# A nanobody interface with an archaeal Rpp14/Pop5 protein

The target is an Rpp14/Pop5 family protein from a Candidatus Bathyarchaeota archaeon: MTHPRKRYLLLELDLDPQEPGDQKIMYTRLIKTLKDLFGEFGLAQIELRSIESKGNLMIVRCRRGREHMVRCAALMLAFMDGKPIKVRTLRVSGTLNSLKRFLNKGSI

The starting binder is a nanobody (VHH): QVQLVESGGGLVQAGGSLRLSCAASGYTFTIYVVGWFRQAPGKEREGVAAMDWGGSVTLYADSVKGRFTISRDKGKNTVYLQMDSLKPEDTATYYCAAEVTPPGRPSTYQWGQGTQVTVSS

Structure prediction before any mutation:
Amino acid sequence: MTHPRKRYLLLELDLDPQEPGDQKIMYTRLIKTLKDLFGEFGLAQIELRSIESKGNLMIVRCRRGREHMVRCAALMLAFMDGKPIKVRTLRVSGTLNSLKRFLNKGSI
Amino acid sequence: QVQLVESGGGLVQAGGSLRLSCAASGYTFTIYVVGWFRQAPGKEREGVAAMDWGGSVTLYADSVKGRFTISRDKGKNTVYLQMDSLKPEDTATYYCAAEVTPPGRPSTYQWGQGTQVTVSS
Repeated sequence: MTHPRKRYLLLELDLDPQEPGDQKIMYTRLIKTLKDLFGEFGLAQIELRSIESKGNLMIVRCRRGREHMVRCAALMLAFMDGKPIKVRTLRVSGTLNSLKRFLNKGSI
Repeated sequence: QVQLVESGGGLVQAGGSLRLSCAASGYTFTIYVVGWFRQAPGKEREGVAAMDWGGSVTLYADSVKGRFTISRDKGKNTVYLQMDSLKPEDTATYYCAAEVTPPGRPSTYQWGQGTQVTVSS
């Protein structure tokens, strides 16, 4: 193996600190947004997977070359029905370990 | 800091066209994705169009598909929204947004101040 086929994205979630436990809800909304924007087939091509969450940070994984689809969905999430939820991409890496350092240090 | 400045709004008759521009300026930065959003009085801000900076992905709200076209000029760091077949329902303040990153720093979303589009019947 000489070329990683996956990319990891460290996402920051704009969660209300008074409403705990919403990382799974945010991931579900990201999936729904990707499906709405790109269809079931497009979502499948992204190969999105939730890897790890801590506080307002979440690491997701996608297929190499699909990060831009995830970034577009994150931009559009800002105005979801009912509750505006903001998701922004802090860092993208070919390795999980480089992102886990940021997860352990907290948001920035 | 990156600044986004919209221009090109105005008053137009229904069926007419406008082209909005959004220029990004500032210190060295990379643009990842850009989008156009709009907000009518008393309503929530909604997404209109988005694209990645490389041009491989373009997205539109269903209400504007076939009428609006998002594009960009990489050399000018400028995003455009061509709006054709305008309807009174398109009346809103239009904002551009971009995901940008200074070198070695996390990305942020930057927003413009907005430009008014008014479509009269």

Numbering is sequential along each chain, not by an antibody scheme. The site on the target spans a largely hydrophobic helical face (Leu37, Phe38 and His68 to Phe79), the adjoining loop and a strand from Val87 to Arg91.

The structures and changes in binding described here are computed predictions, not measurements. Each trial makes substitutions in the binder and is compared with the working design, the best so far.

## The helical face and the strand

Trial 1 combines V34I, A50G and S107K, and the result is a large predicted loss. Originally, binder Val34 grazes target Leu75, Ala50 rests on target Met76, and Ser107 hydrogen-bonds to the backbone of target Thr89. The variant has no reliable pose, so the cause is unclear.

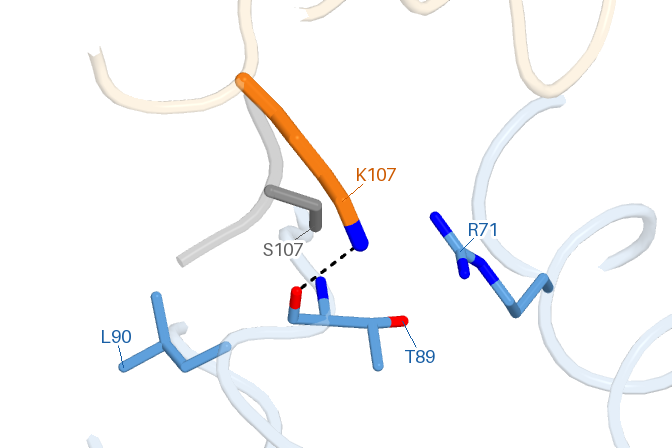
S107K near target Arg71, Thr89 and Leu90, with the old side chain gray, the new one orange and target residues blue. Here and below, any dashes link polar atoms that lie close in one sampled model; the text goes by what most predictions agree on, which may be fewer bonds.

Trial 2, with Y32H, L59I and S107T, comes out ahead in the prediction. Binder His32 still lies against target Arg71, and Ile59 inherits leucine's hydrophobic contacts with target Leu37, Phe38 and Cys72. Binder Thr107 loses the hydrogen bond, and Pro106 leaves target Leu90. These contacts do not explain the gain. All three substitutions enter the working design.

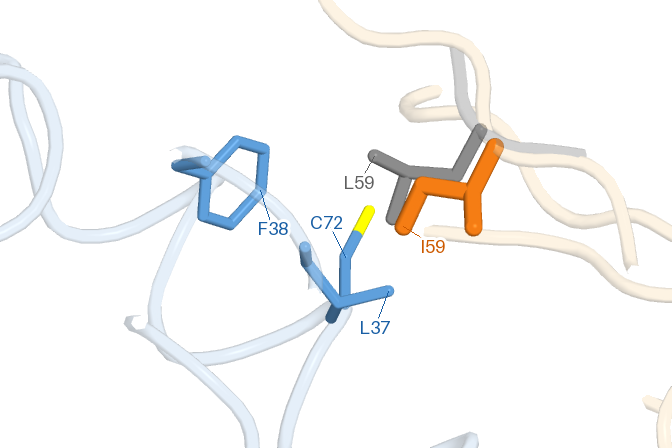
L59I beside target Leu37, Phe38 and Cys72.

In trial 3, V57N, P106N and Y109V give a predicted loss. Binder position 57 trades target Phe38, His68 and Cys72 for Met69. Binder Tyr109 spans target Leu75, Ala78, Phe79, Val87 and Arg88 and hydrogen-bonds to the Val87 backbone, whereas valine reaches only Leu75. A new hydrogen bond from binder Asn106 to target Arg91 apparently cannot compensate.

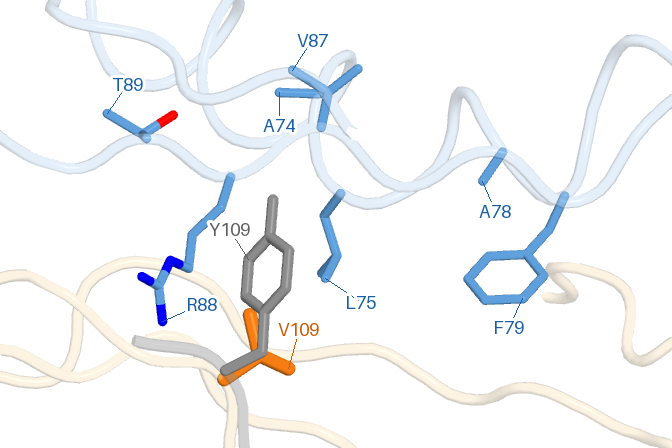
Y109V among target Leu75, Ala78, Phe79, Val87 and Arg88.

## CDR1 and target Arg71

Trial 4 makes V33L alone and falls far behind in the prediction. Binder Val33 nestles against target Arg71, Cys72 and Leu75; with leucine, no dependable pose emerges. The extra length probably crowds a snug space.

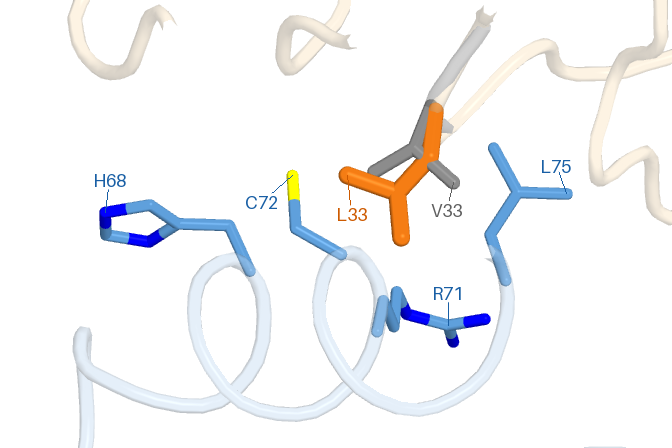
V33L overlaid on the working design's pose, near target Arg71, Cys72 and Leu75.

H32Q, V33M and E99A, in trial 5, produce a large predicted loss. The pose is again uncertain. All three original binder residues touch target Arg71, Glu99 through a salt bridge that alanine cannot make. Methionine may also be too long at position 33, but the effects cannot be separated.

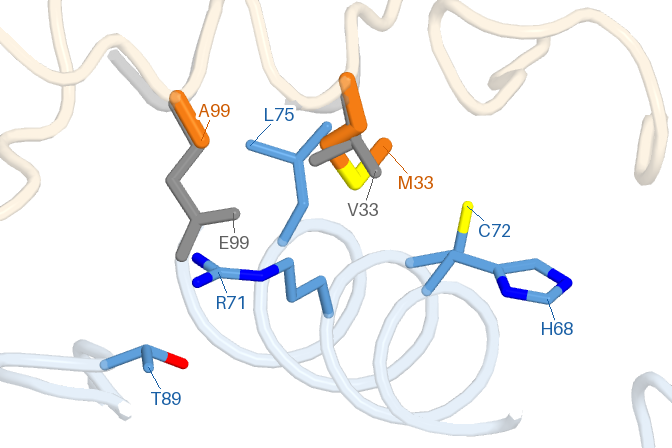
V33M and E99A overlaid on the working design's pose, near target Arg71, Cys72, Leu75 and Thr89.

Trial 6 tests H32D, which comes out behind in the prediction. Binder Asp32 keeps histidine's contact with target Arg71 and adds a salt bridge, while binder Tyr109 loses target Ala78. Since binder Glu99 already pairs with that arginine, another carboxylate may not repay the cost of shedding its water.

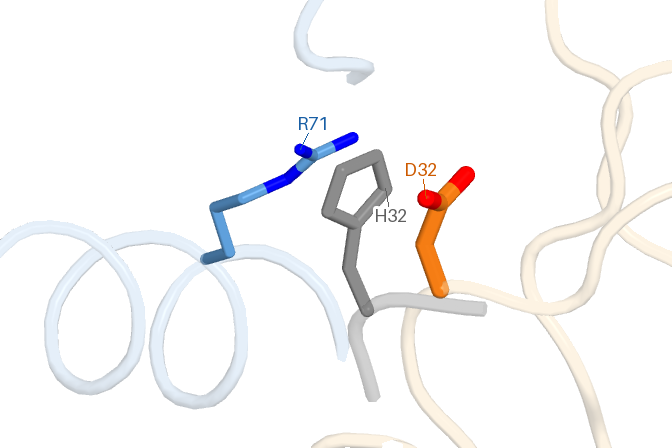
H32D beside target Arg71.

## The CDR2 and CDR3 surfaces

Trial 7 introduces P106R, T107R and T108A, for a predicted loss. The original binder residues touch the target only lightly, and Ala108 still does. Binder Arg106 gains a salt bridge to target Glu12 and packing against Leu90 and Ile108. However, binder Arg107 meets target Thr89 close to the positive Arg71, and repulsion may outweigh those additions. Binder His32 also loses target Arg71.

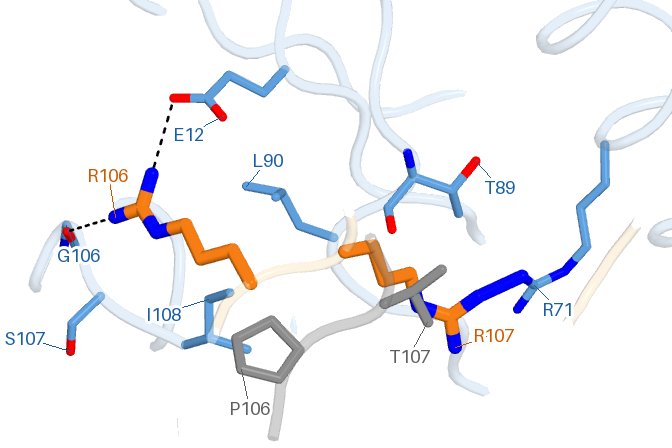
P106R and T107R near target Glu12, Arg71, Thr89, Leu90 and Ile108.

With A50V, D52L and T107I, trial 8 lands far behind in the prediction. In the working design, binder Ala50 meets target Met76, Asp52 meets target His68, and Thr107 skims the strand. Added bulk or the lost charge could matter, but there is no trustworthy pose to inspect.

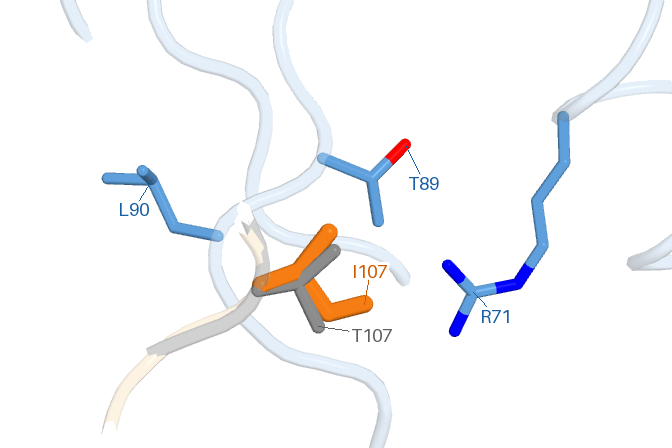
T107I overlaid on the working design's pose, near target Arg71, Thr89 and Leu90.

Trial 9 brings G35S, D52R and I59L, and the predicted loss is large. No convincing pose is found. Binder Gly35, next to target Leu75, acquires a side chain, and the charge facing target His68 is reversed. Either seems a likelier cause than binder Leu59, which the starting design accommodates.

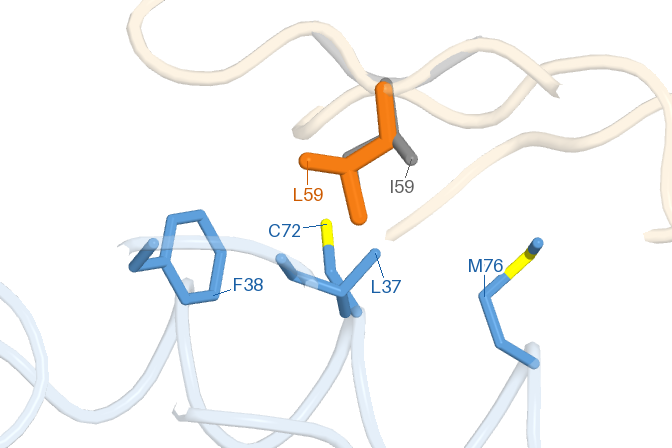
I59L overlaid on the working design's pose, near target Leu37, Phe38, Cys72 and Met76.

## CDR3 along the strand

Trial 10 joins H32W, T108M and Y109V, and comes out about level in the prediction. Binder Trp32 still meets target Arg71, and position 108 still only brushes target Arg88. Binder Val109 again keeps just target Leu75. The contacts do not show what offsets this, if anything must. The working design stays unchanged.

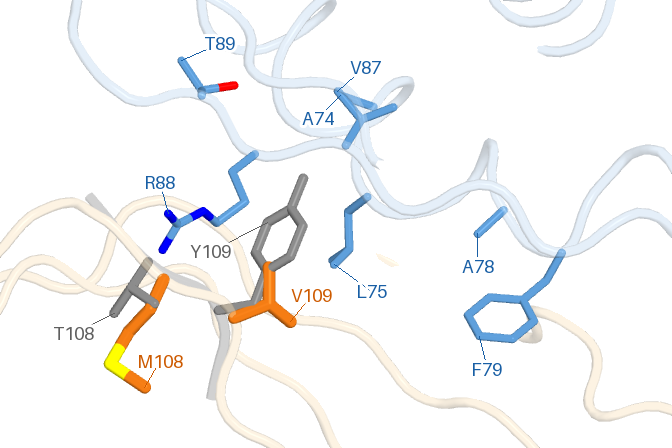
T108M and Y109V near target Leu75, Phe79, Val87 and Arg88.

Y109W alone, in trial 11, gives a large predicted loss. No credible pose remains. Tryptophan is broader than tyrosine and may not fit between the target's helix and strand. Given trial 10, overfilling this space appears costlier than underfilling it.

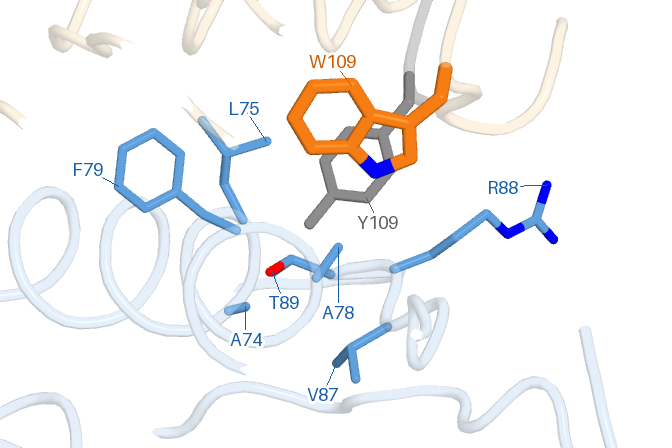
Y109W among target Leu75, Ala78, Phe79, Val87 and Arg88.

Trial 12 makes R105S, P106F and T107S, a predicted gain. Where proline only grazes target Ile108, binder Phe106 lies against target Leu90, Arg91, Phe102 and Ile108. Binder Ser107 now forms a backbone-to-backbone hydrogen bond with target Leu90. Binder Ser105 brushes target Arg91, replacing an arginine without steady contacts, and Tyr109 loses its packing on target Val87. Covering a hydrophobic patch and pairing backbones plausibly help, though no substitution is isolated. All three are carried forward.

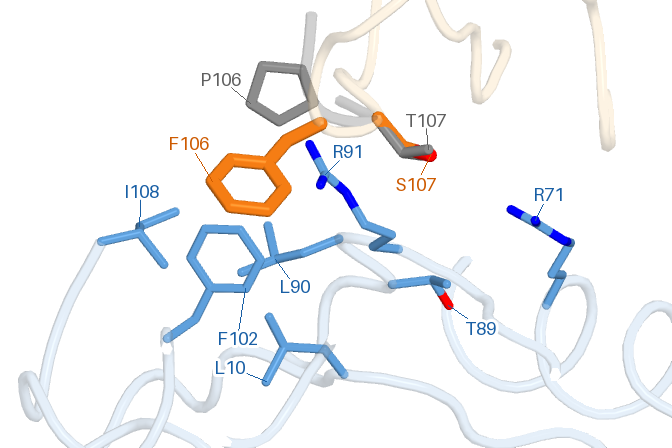
P106F and T107S near target Leu90, Arg91, Phe102 and Ile108.

## The binder's sheet and loops

In trial 13, V34I comes out ahead in the prediction and joins the working design. Like valine, binder Ile34 hardly touches target Leu75. The change appears elsewhere: binder Arg45, in the framework, gains a salt bridge and backbone hydrogen bonds with target Asp81. Isoleucine may act indirectly by adjusting how the nanobody sits. Its presence in trial 1 shows how a group of substitutions can conceal a useful one.

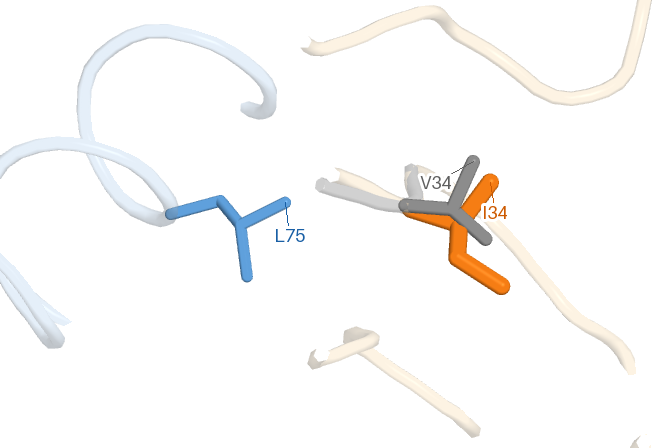
V34I near target Leu75.

Trial 14 combines D52Y, S56G and E99T, with a large predicted loss. The binder adopts a different pose. Binder position 52 moves from target His68 to Phe79, Gly56 makes no steady contact, and Thr99 lacks the salt bridge to target Arg71. The two acidic residues may help to set the original orientation.

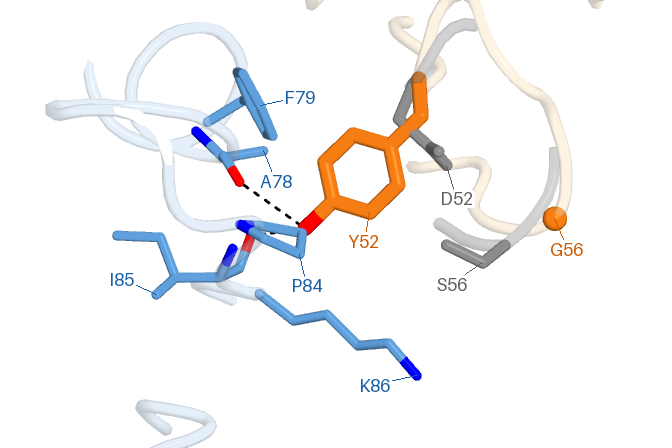
D52Y and S56G, with the earlier binder overlaid on the variant's pose, near target Ala78, Phe79 and Ile85.

I34T, A50S and Y109R leave trial 15 behind in the prediction. Binder Thr34 still grazes target Leu75, and Ser50 sits closer to target Met76. Binder Arg109 keeps target Leu75 and Arg88 but gives up Ala78 and Phe79, and its hydrogen bond moves from the Thr89 backbone to Val87. Framework contacts also rearrange. Reduced hydrophobic packing may contribute.

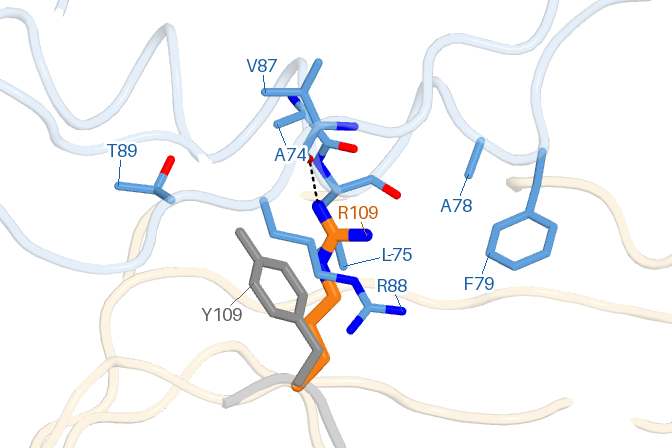
Y109R among target Leu75, Ala78, Phe79, Val87 and Arg88.

Trial 16 makes V33L, A50M and F106W, and the outcome is a large predicted loss. Binder Leu33 retains valine's partners, Met50 presses on target Cys72 and Leu75, and Trp106 exchanges target Ile108 for Leu10. Binder Phe37 loses target Leu75 and Met80, and Arg45 loses its backbone pairing with target Asp81. Central bulk may wedge the framework away, consistent with trial 4.

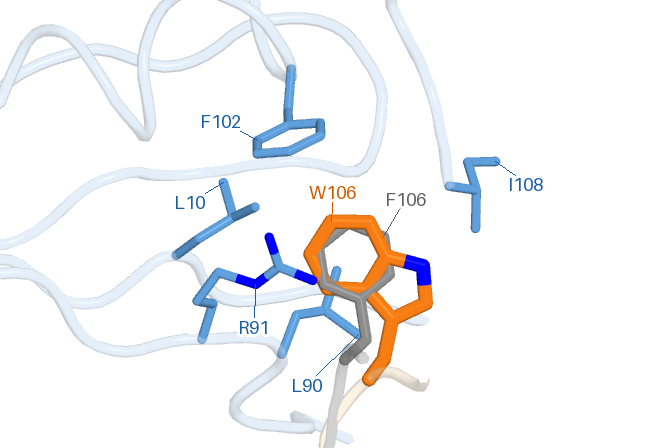
F106W near target Leu10, Leu90, Arg91, Phe102 and Ile108.

For A97W, F106W and Y109H, trial 17 shows a large predicted loss. The pose shifts. Binder Trp106 keeps phenylalanine's partners and adds target Leu10, but Trp97 and His109 both leave target Phe79 and reach Ile85. Binder Val33 loses target Cys72 and Leu75. A tryptophan in alanine's space may displace the binder.

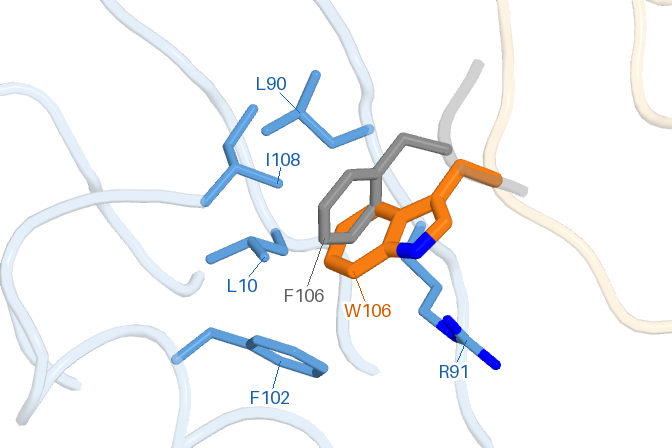
F106W near target Leu10, Leu90, Arg91, Phe102 and Ile108.

## What the target asks of a binder

The best design comes from trial 13. It carries Y32H, V34I, L59I, R105S and P106F, with Ser107 restored, and is far ahead of the start in the prediction.

Its sequence is: QVQLVESGGGLVQAGGSLRLSCAASGYTFTIHVIGWFRQAPGKEREGVAAMDWGGSVTIYADSVKGRFTISRDKGKNTVYLQMDSLKPEDTATYYCAAEVTPPGSFSTYQWGQGTQVTVSS

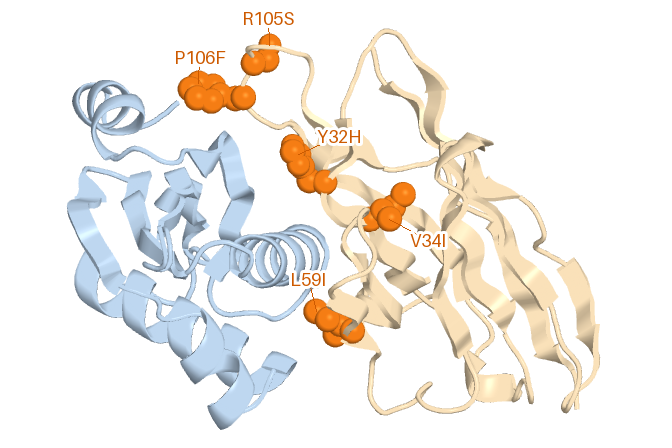
The final complex, with the target pale blue, the binder pale orange and side chains that differ from the start as orange spheres.

The predictions favor close hydrophobic cover of the helical face. Binder Val33 sits against target Cys72 and Leu75, while binder Phe37, Ala97, Tyr109 and Trp111 surround target Phe79. Aliphatic side chains at binder positions 57 and 59 cover target Phe38, and binder Ile34 seems to give indirect support.

Along the strand, they favor a design with an aromatic ring at binder position 106, facing target Leu90 and Phe102, and a small Ser107 whose backbone pairs with Leu90. The modelled salt bridges join binder Glu99 to target Arg71 and binder Arg45 to target Asp81.

The clearest things to avoid, each tested alone, are leucine at binder position 33, tryptophan at 109 and aspartate at 32. Grouped substitutions suggest, less firmly, keeping binder Ala50, Ala97, Asp52 and Glu99, and keeping positive charge away from position 107, near target Arg71.